# Mutating a nanobody against a RelE/StbE family toxin

The starting design was a 123-residue nanobody modelled against a type II toxin-antitoxin system mRNA interferase toxin of the RelE/StbE family, from the Patescibacteria group. All structures and mutation effects here came from computation, with no experiment behind them.

Target sequence: MRLYFTSHFRRVFKQRCRKNQKLKIKIDRQIDLFQNNISHQSLRVHKLKGERINESAFWIEGNLRIVFVKDKQDLILTDIITHDEY

Starting nanobody: QVKLEESGGGSVQAGGSLRLSCAASGHIDNIEQMGWFRQVPGKEREGVARIFIDIDIAWYADSVRDRFTISQDNAKNTVYLQMNSLKLEDTAIYYCTLVYADQPPTDESNYVWGQGTQVTVSS

Computed backbone of the complex, before any changes:
Amino acid sequence: MRLYFTSHFRRVFKQRCRKNQKLKIKIDRQIDLFQNNISHQSLRVHKLKGERINESAFWIEGNLRIVFVKDKQDLILTDIITHDEY
Amino acid sequence: QVKLEESGGGSVQAGGSLRLSCAASGHIDNIEQMGWFRQVPGKEREGVARIFIDIDIAWYADSVRDRFTISQDNAKNTVYLQMNSLKLEDTAIYYCTLVYADQPPTDESNYVWGQGTQVTVSS
Repeated sequence: MRLYFTSHFRRVFKQRCRKNQKLKIKIDRQIDLFQNNISHQSLRVHKLKGERINESAFWIEGNLRIVFVKDKQDLILTDIITHDEY
Repeated sequence: QVKLEESGGGSVQAGGSLRLSCAASGHIDNIEQMGWFRQVPGKEREGVARIFIDIDIAWYADSVRDRFTISQDNAKNTVYLQMNSLKLEDTAIYYCTLVYADQPPTDESNYVWGQGTQVTVSS
């Protein structure tokens, strides 16, 4: 699987991880798990609902999730959201 | 235009280590990612590792995961590939690559390619 990041993901990542090295380390770890096994149980992968029904998300910590789209061999990470932002 | 200058290739025994470097110069604004591909003669090029410059997140091919580490020195516009526990199968020409943020990252035909550096692993 090949991993890509949208401009929006990169902007939100920088905003959320600014002066928060613990969060960056956790995100790095979860992205590594995701790359190795997209279906890993600890990721709690699920489809989004409502306006984002064509996207999926995996768990980071607490209420935080990464939104992605799978396109054949490509995994495109598009957003970092809280559960309340669905 | 942008110039990619690779170094650090060579010969090493299996189990050994090498460190590749790639310095970007010229048009270095707006770089999204840099990385490495490799090619064994008679086979297709394959991605080895890449780093997303502004977020410092790395990607690795399964065949090199946990043995190779990509890193960056933004002050020098340089990326490094630390290759540990080298295997005979790692013998290839290694190409540095660069993608600008205004290019589709999924279309490898838009990549800028270095000249390549030979890595040879022997028993």

Residues are numbered sequentially along each chain, without an antibody numbering scheme.

The nanobody sat mainly on its CDR2. Its F52, I55 and I57 gathered around F5 on the target's first strand, with the isoleucines also reaching helical residues, including F13 and I31. Beside them, the binder's D54 formed salt bridges with the target's R10 and K14. W59 of CDR2 lay against the target's L3 and hydrogen-bonded to Q35 and the M1 backbone, while framework R65 engaged the target's D32 and N36. From CDR3, P105 and T106 rested on the target's Y4.

Below, mutated positions always belong to the nanobody, and the residues they contact belong to the target.

## E32->Y

With E32->Y in CDR1, predicted binding was far stronger. The glutamate had only grazed R10. The tyrosine lay against that arginine and hydrogen-bonded to the F5 backbone, and the backbone of the binder's A58 gained a hydrogen bond to Q35. Tyrosine probably suited this spot because it offered a flat ring for the arginine and a hydroxyl for the strand. This mutant became the running best.

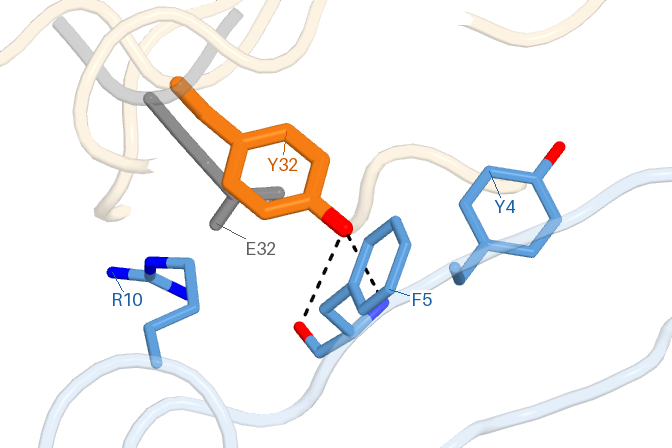
E32->Y near the target's Y4, F5 and R10, with the old side chain in gray, the new one in orange and target residues in blue. In every panel, a dashed line is a polar contact in that particular model; some don't hold up in repeat predictions, and the text doesn't count them.

## Y32->W, I55->L and P105->I

Combining Y32->W in CDR1, I55->L in CDR2 and P105->I in CDR3 ranked far worse. The mutant could not be placed reliably on the target. Tryptophan lacks the tyrosine's hydroxyl, and leucine branches differently from the isoleucine that had fitted among F5, R10 and F13. Either might have mattered, as might losing the proline beside Y4.

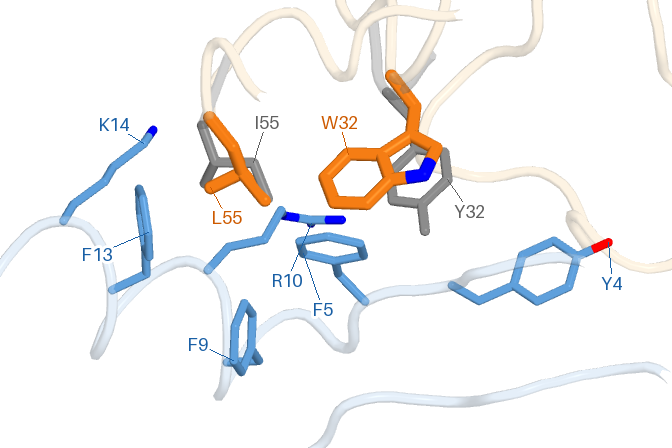
I55->L and Y32->W with the target's F5, R10, F13 and K14.

## R50->T, I57->R and E108->V

R50->T and I57->R in CDR2, with E108->V in CDR3, were expected to hurt badly. T50 eased a like-charge encounter with R2 but gave up a hydrogen bond to Y4, and V108 lost the glutamate's faint contact with R2. R57 formed salt bridges with D28 and D32 but no longer touched F13. Meanwhile, the binder's R65 lost its own bridge to D32, and A58 its bond to Q35. The new charge pairs apparently did not repay these losses.

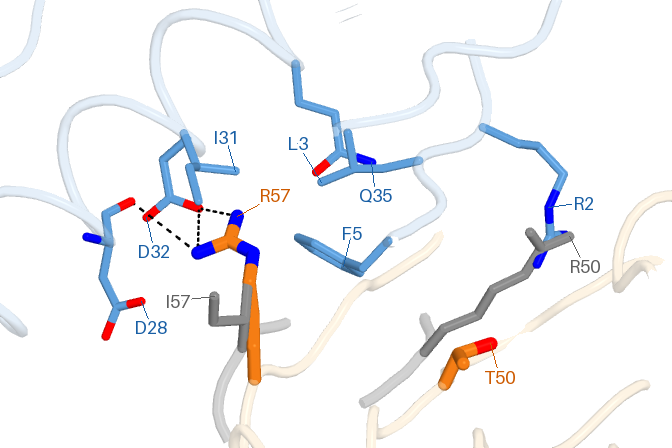
I57->R and R50->T with the target's R2, F5, D28, I31 and D32.

## Y32->E and A58->T

Reverting Y32->E while adding A58->T in CDR2 lowered predicted affinity. E32 made a salt bridge with R10 but lacked the tyrosine's bond to the F5 backbone, and position 58 switched its hydrogen bonding from Q35 to D28. The whole pose shifted: the binder's D56 paired with K24, while T106 left Y4 and R65 left N36. Given the earlier gain from tyrosine, its removal was a likely contributor.

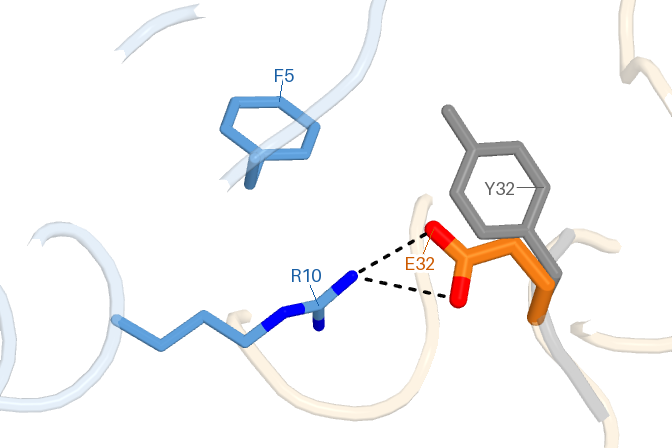
Y32->E beside the target's F5 and R10, with the old binder laid onto the new pose.

## P105->I

On its own, P105->I ranked worse. Isoleucine rested on Y4 as proline had, but CDR2 loosened, with I57 losing I31 and both A58 and W59 losing contacts with Q35. The local contact did not explain these distant changes.

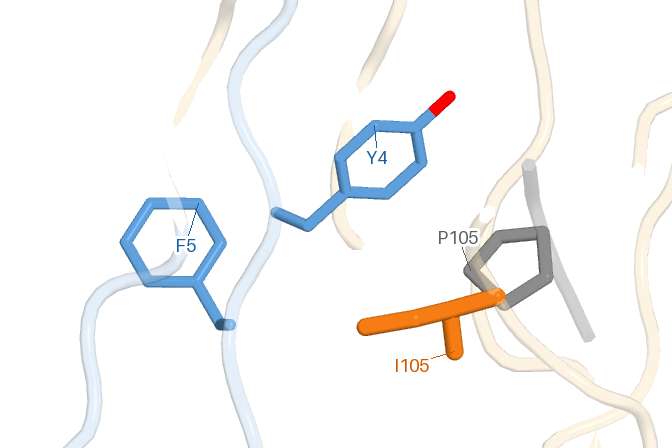
P105->I next to the target's Y4 and F5.

## D56->Y, P105->W and E108->Q

The modelled interface deteriorated sharply with D56->Y in CDR2 plus P105->W and E108->Q in CDR3. No dependable pose emerged. D56 had only brushed K24 and D28, E108 had brushed R2, and P105 had sat against Y4. Two large new rings may have crowded the interface, and two negative charges were also gone.

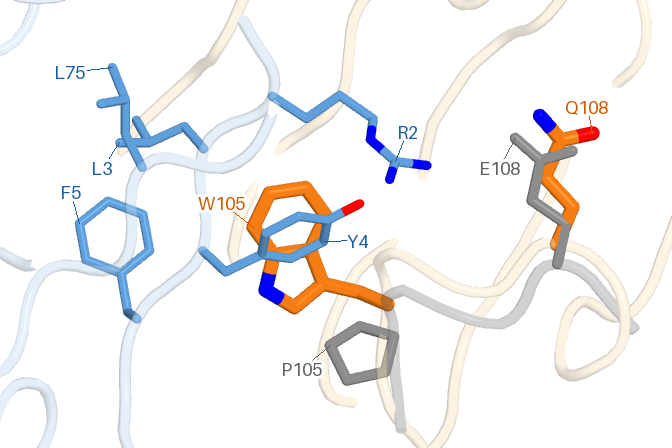
P105->W and E108->Q near the target's R2, Y4 and F5, with the mutant laid onto the earlier design's pose.

## Q33->F and I53->T

Q33->F in CDR1 and I53->T in CDR2 left the ranking about the same. Q33 had scarcely reached Y4, and I53, like both replacements, had no lasting target contact. Elsewhere, the binder's I55 picked up K14 and W59 picked up R2, while R65 lost its bridge to D32. The E32->Y mutant remained the running best.

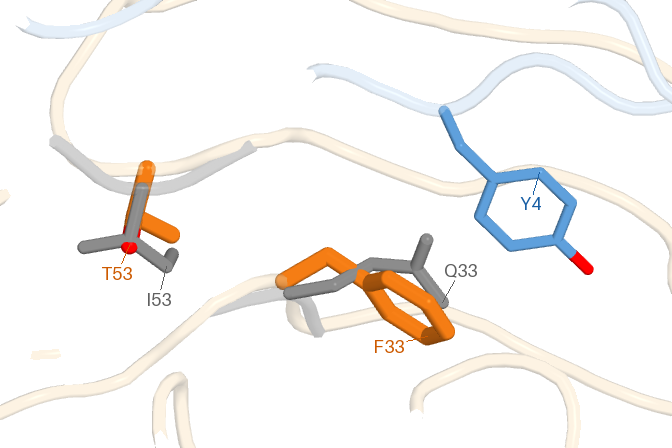
Q33->F and I53->T with the target's Y4.

## Y32->S, D54->N and Y111->T

Predicted binding was much weaker after Y32->S, D54->N in CDR2 and Y111->T in CDR3. The model found no convincing complex. Serine was probably too short to replace the tyrosine against F5 and R10, and neutral asparagine could not keep the salt bridges to R10 and K14. Y111 had been only marginally in touch with Y4.

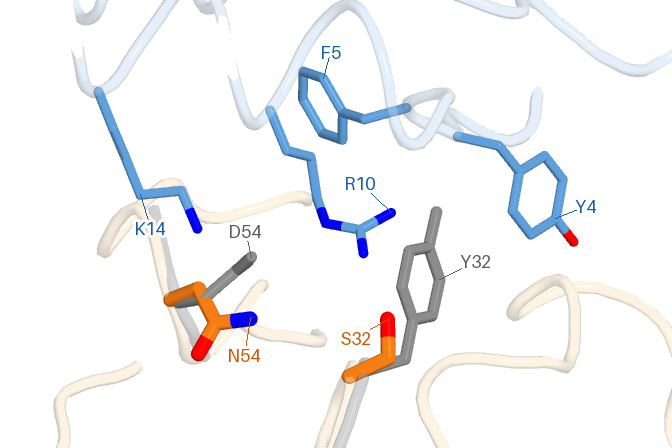
Y32->S and D54->N near the target's F5, R10 and K14, with the mutant laid onto the earlier design's pose.

## T106->S

The CDR3 mutation T106->S was expected to hurt. Serine still touched Y4, but the binder's A58 lost its hydrogen bond to Q35. Threonine's extra methyl group may have helped seat the loop, although the contacts did not show how.

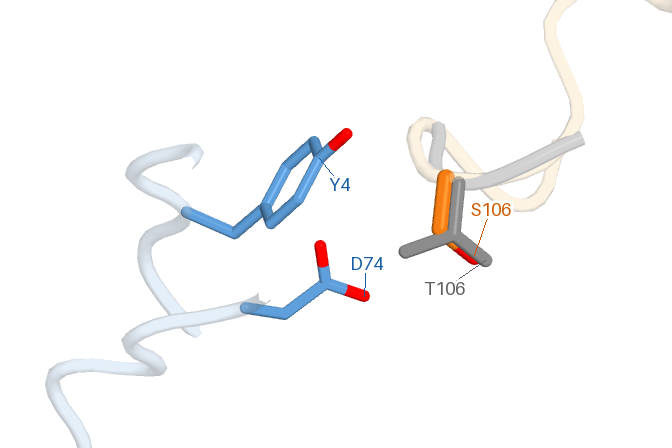
T106->S beside the target's Y4 and D74.

## W59->H, P105->I and T106->H

W59->H in CDR2, together with P105->I and T106->H in CDR3, gave lower predicted affinity. H59 stayed against L3 and Q35, hydrogen-bonding to the latter, but lost the tryptophan's bond to the M1 backbone. I105 and H106 both kept Y4, H106 added a hydrogen bond to D74, and the binder's R50 gained one to the L3 backbone. Since P105->I had already ranked worse alone, neither histidine could be singled out.

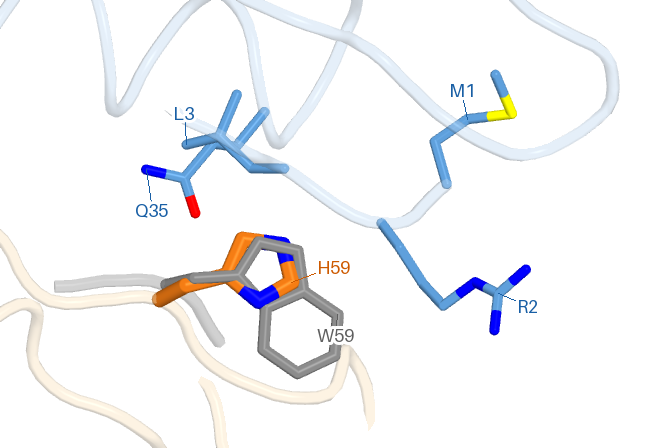
W59->H among the target's M1, R2, L3 and Q35.

## V99->A, A101->E and P105->I

The modelled interface improved with the CDR3 mutations V99->A, A101->E and P105->I. Position 99 had no steady contact before or after. Where A101 had hardly reached R10, glutamate formed a salt bridge, and I105 now covered T6 as well as Y4. The binder's E108 also gained a hydrogen bond to Y4, and W59 a contact with R2.

The new charge pair was a plausible source of the gain, given the earlier results with P105->I, but it was not isolated. All three mutations entered the running best.

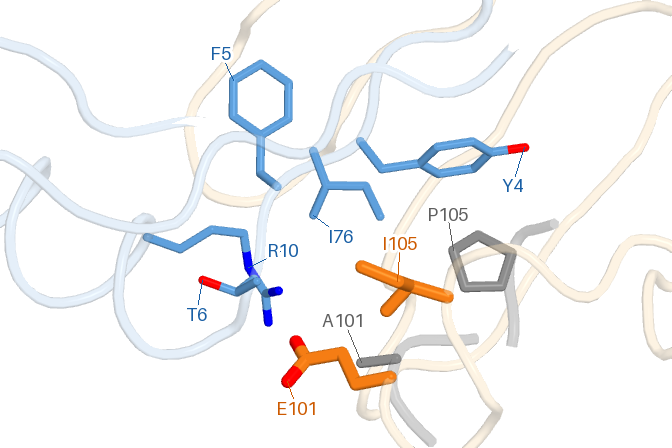
P105->I and A101->E with the target's Y4, T6 and R10.

## Q33->F and Y111->L

Pairing Q33->F in CDR1 with Y111->L in CDR3 ranked better. Both old residues had skimmed Y4, and neither new one held a target contact. The binder's T106 gained contact with D74, while R50 lost its hydrogen bond to Y4. The benefit may have been indirect, through the way the loops settled, and the contacts left it largely unexplained. Both mutations were carried into the running best.

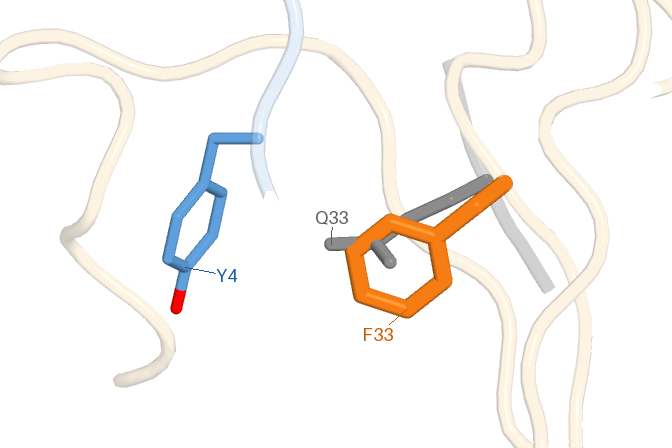
Q33->F near the target's Y4.

## F52->M and I55->L

In CDR2, F52->M with I55->L made predicted binding far weaker. No reliable binding mode remained. F52 had lain against Y4 and F5, and I55 against F5, R10 and F13. Both replacements were hydrophobic too, suggesting that this patch depended on shape as well as greasiness.

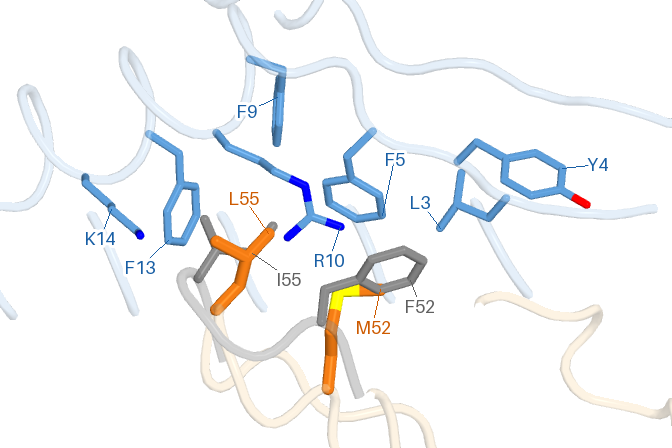
I55->L and F52->M with the target's Y4, F5, R10 and F13.

## I55->F

The single mutation I55->F ranked far worse. It was enough to leave the nanobody without a trustworthy pose. A phenyl ring probably could not fit where the compact, branched isoleucine had nestled among F5, R10 and F13.

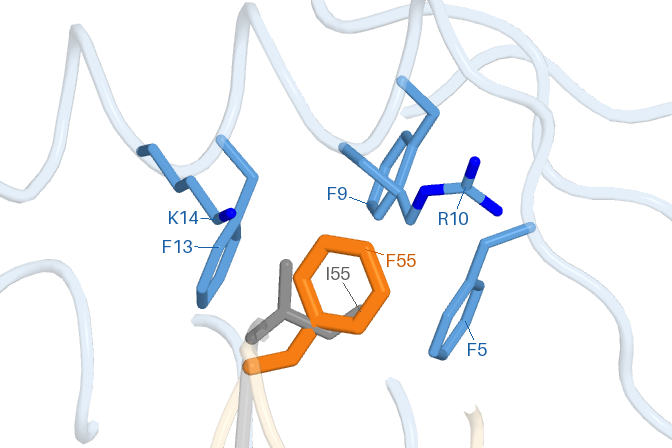
I55->F among the target's F5, F9, R10, F13 and K14.

## Y32->F and D54->N

Predicted affinity fell steeply with Y32->F and D54->N. These modest chemical changes left the pose unresolved. Phenylalanine kept a ring but lacked the hydroxyl that presumably bonded to the F5 backbone, and asparagine kept aspartate's size without its charge for R10 and K14. Either loss, or both, could have been responsible.

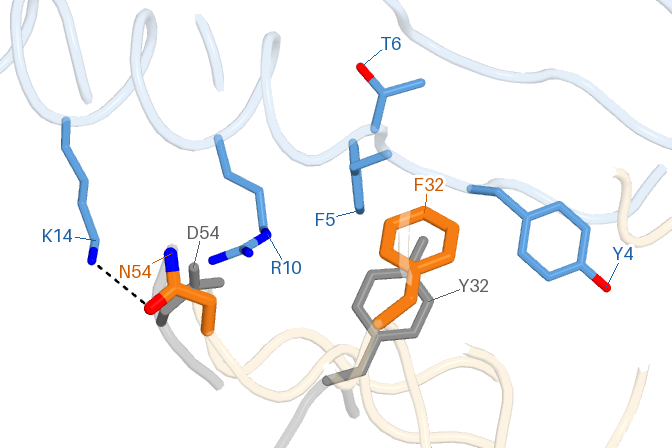
Y32->F and D54->N with the target's F5, R10 and K14.

## D54->S and I55->A

Shrinking two CDR2 neighbours, D54->S and I55->A, was expected to hurt severely. The model could not settle on a complex. Serine offered no charge to R10 and K14, and alanine probably left a gap beside F5 and F13.

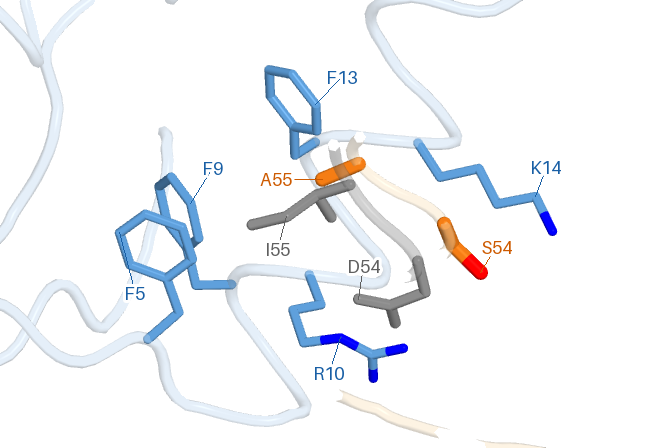
I55->A and D54->S with the target's F5, R10, F13 and K14.

## Y32->L and E101->A

With Y32->L and the reversion E101->A, the modelled interface deteriorated. The nanobody still had a pose, and leucine still leaned on R10, but the F5 backbone bond was gone. A101 gave up the salt bridge to R10. The binder's R50 regained its hydrogen bond to Y4, which apparently did not make up for those losses.

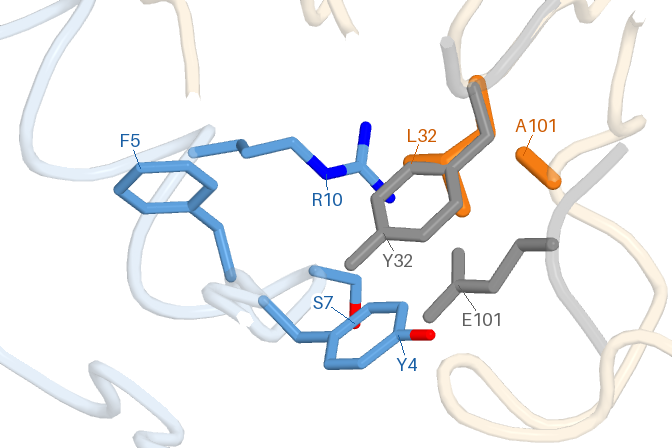
Y32->L and E101->A near the target's F5, S7 and R10.

## F52->I, I55->Y and E101->K

F52->I, I55->Y and E101->K together ranked far worse. There was no credible docked structure. The mutations removed a ring from beside Y4 and F5, put a bulky one into the isoleucine's place near F13, and replaced R10's acidic partner with a positive charge. Each could plausibly have disrupted the fit.

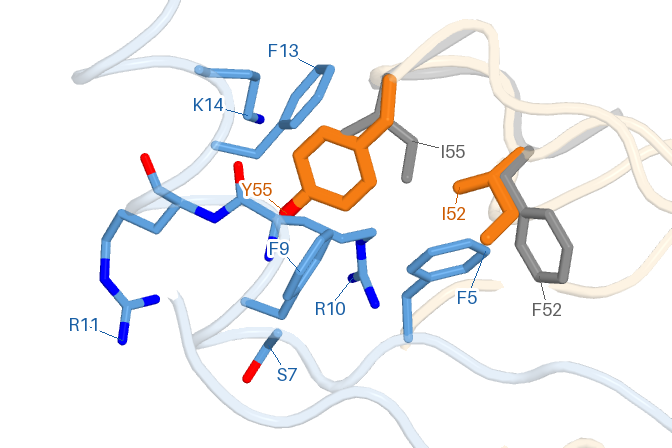
I55->Y and F52->I near the target's F5, R10 and F13, with the mutant laid onto the earlier design's pose.

## Y32->R and D54->L

Y32->R with D54->L gave much weaker predicted binding. The nanobody's placement became uncertain. Arginine replaced the tyrosine against F5 and R10, and leucine removed the acid that had paired with R10 and K14, so an already positive patch probably faced repulsion.

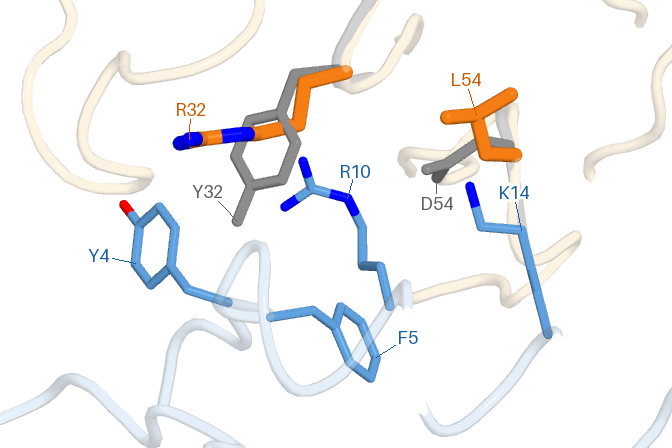
Y32->R and D54->L near the target's F5, R10 and K14, with the mutant laid onto the earlier design's pose.

## The overall best design

The best design carried E32->Y, Q33->F, V99->A, A101->E, P105->I and Y111->L. It ranked far better than the start, and its interface was predicted with confidence.

Final nanobody: QVKLEESGGGSVQAGGSLRLSCAASGHIDNIYFMGWFRQVPGKEREGVARIFIDIDIAWYADSVRDRFTISQDNAKNTVYLQMNSLKLEDTAIYYCTLAYEDQPITDESNLVWGQGTQVTVSS

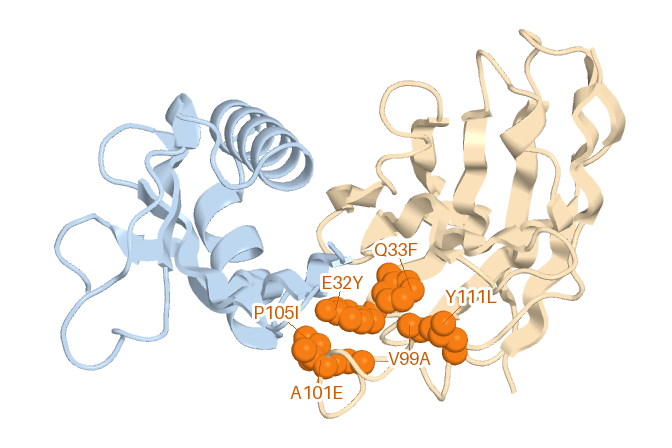
The whole final complex, with the target in pale blue, the binder in pale orange and the side chains that differ from the start as orange spheres.

## What this target wants from a binder

The predictions favored a closely fitted hydrophobic core around the target's F5, F13 and I31, supplied by the binder's F52, I55 and I57. Isoleucine at 55 had the most direct support: phenylalanine alone ranked far worse, as did every combination containing leucine, alanine or tyrosine there.

Around the target's R10, they favored tyrosine at binder position 32, which lay against the arginine while bonding to the F5 backbone. They also favored acids at 54, pairing with R10 and K14, and at 101, pairing with R10, although neither acid was tested in isolation.

At the edges, the binder's W59 covered the target's M1 and L3, while A58, Y60 and R65 hydrogen-bonded to Q35. In CDR3, T106 lay against the target's Y4, D74 and I76, with threonine preferred to serine, and E108 paired with R2. I105 touched the target's T6, but ranked better only in combination with other mutations.

The predictions argued against reshaping the core, removing acids or adding positive charge near the target's R10 and K14, and trading established contacts for new salt bridges to its D28 and D32.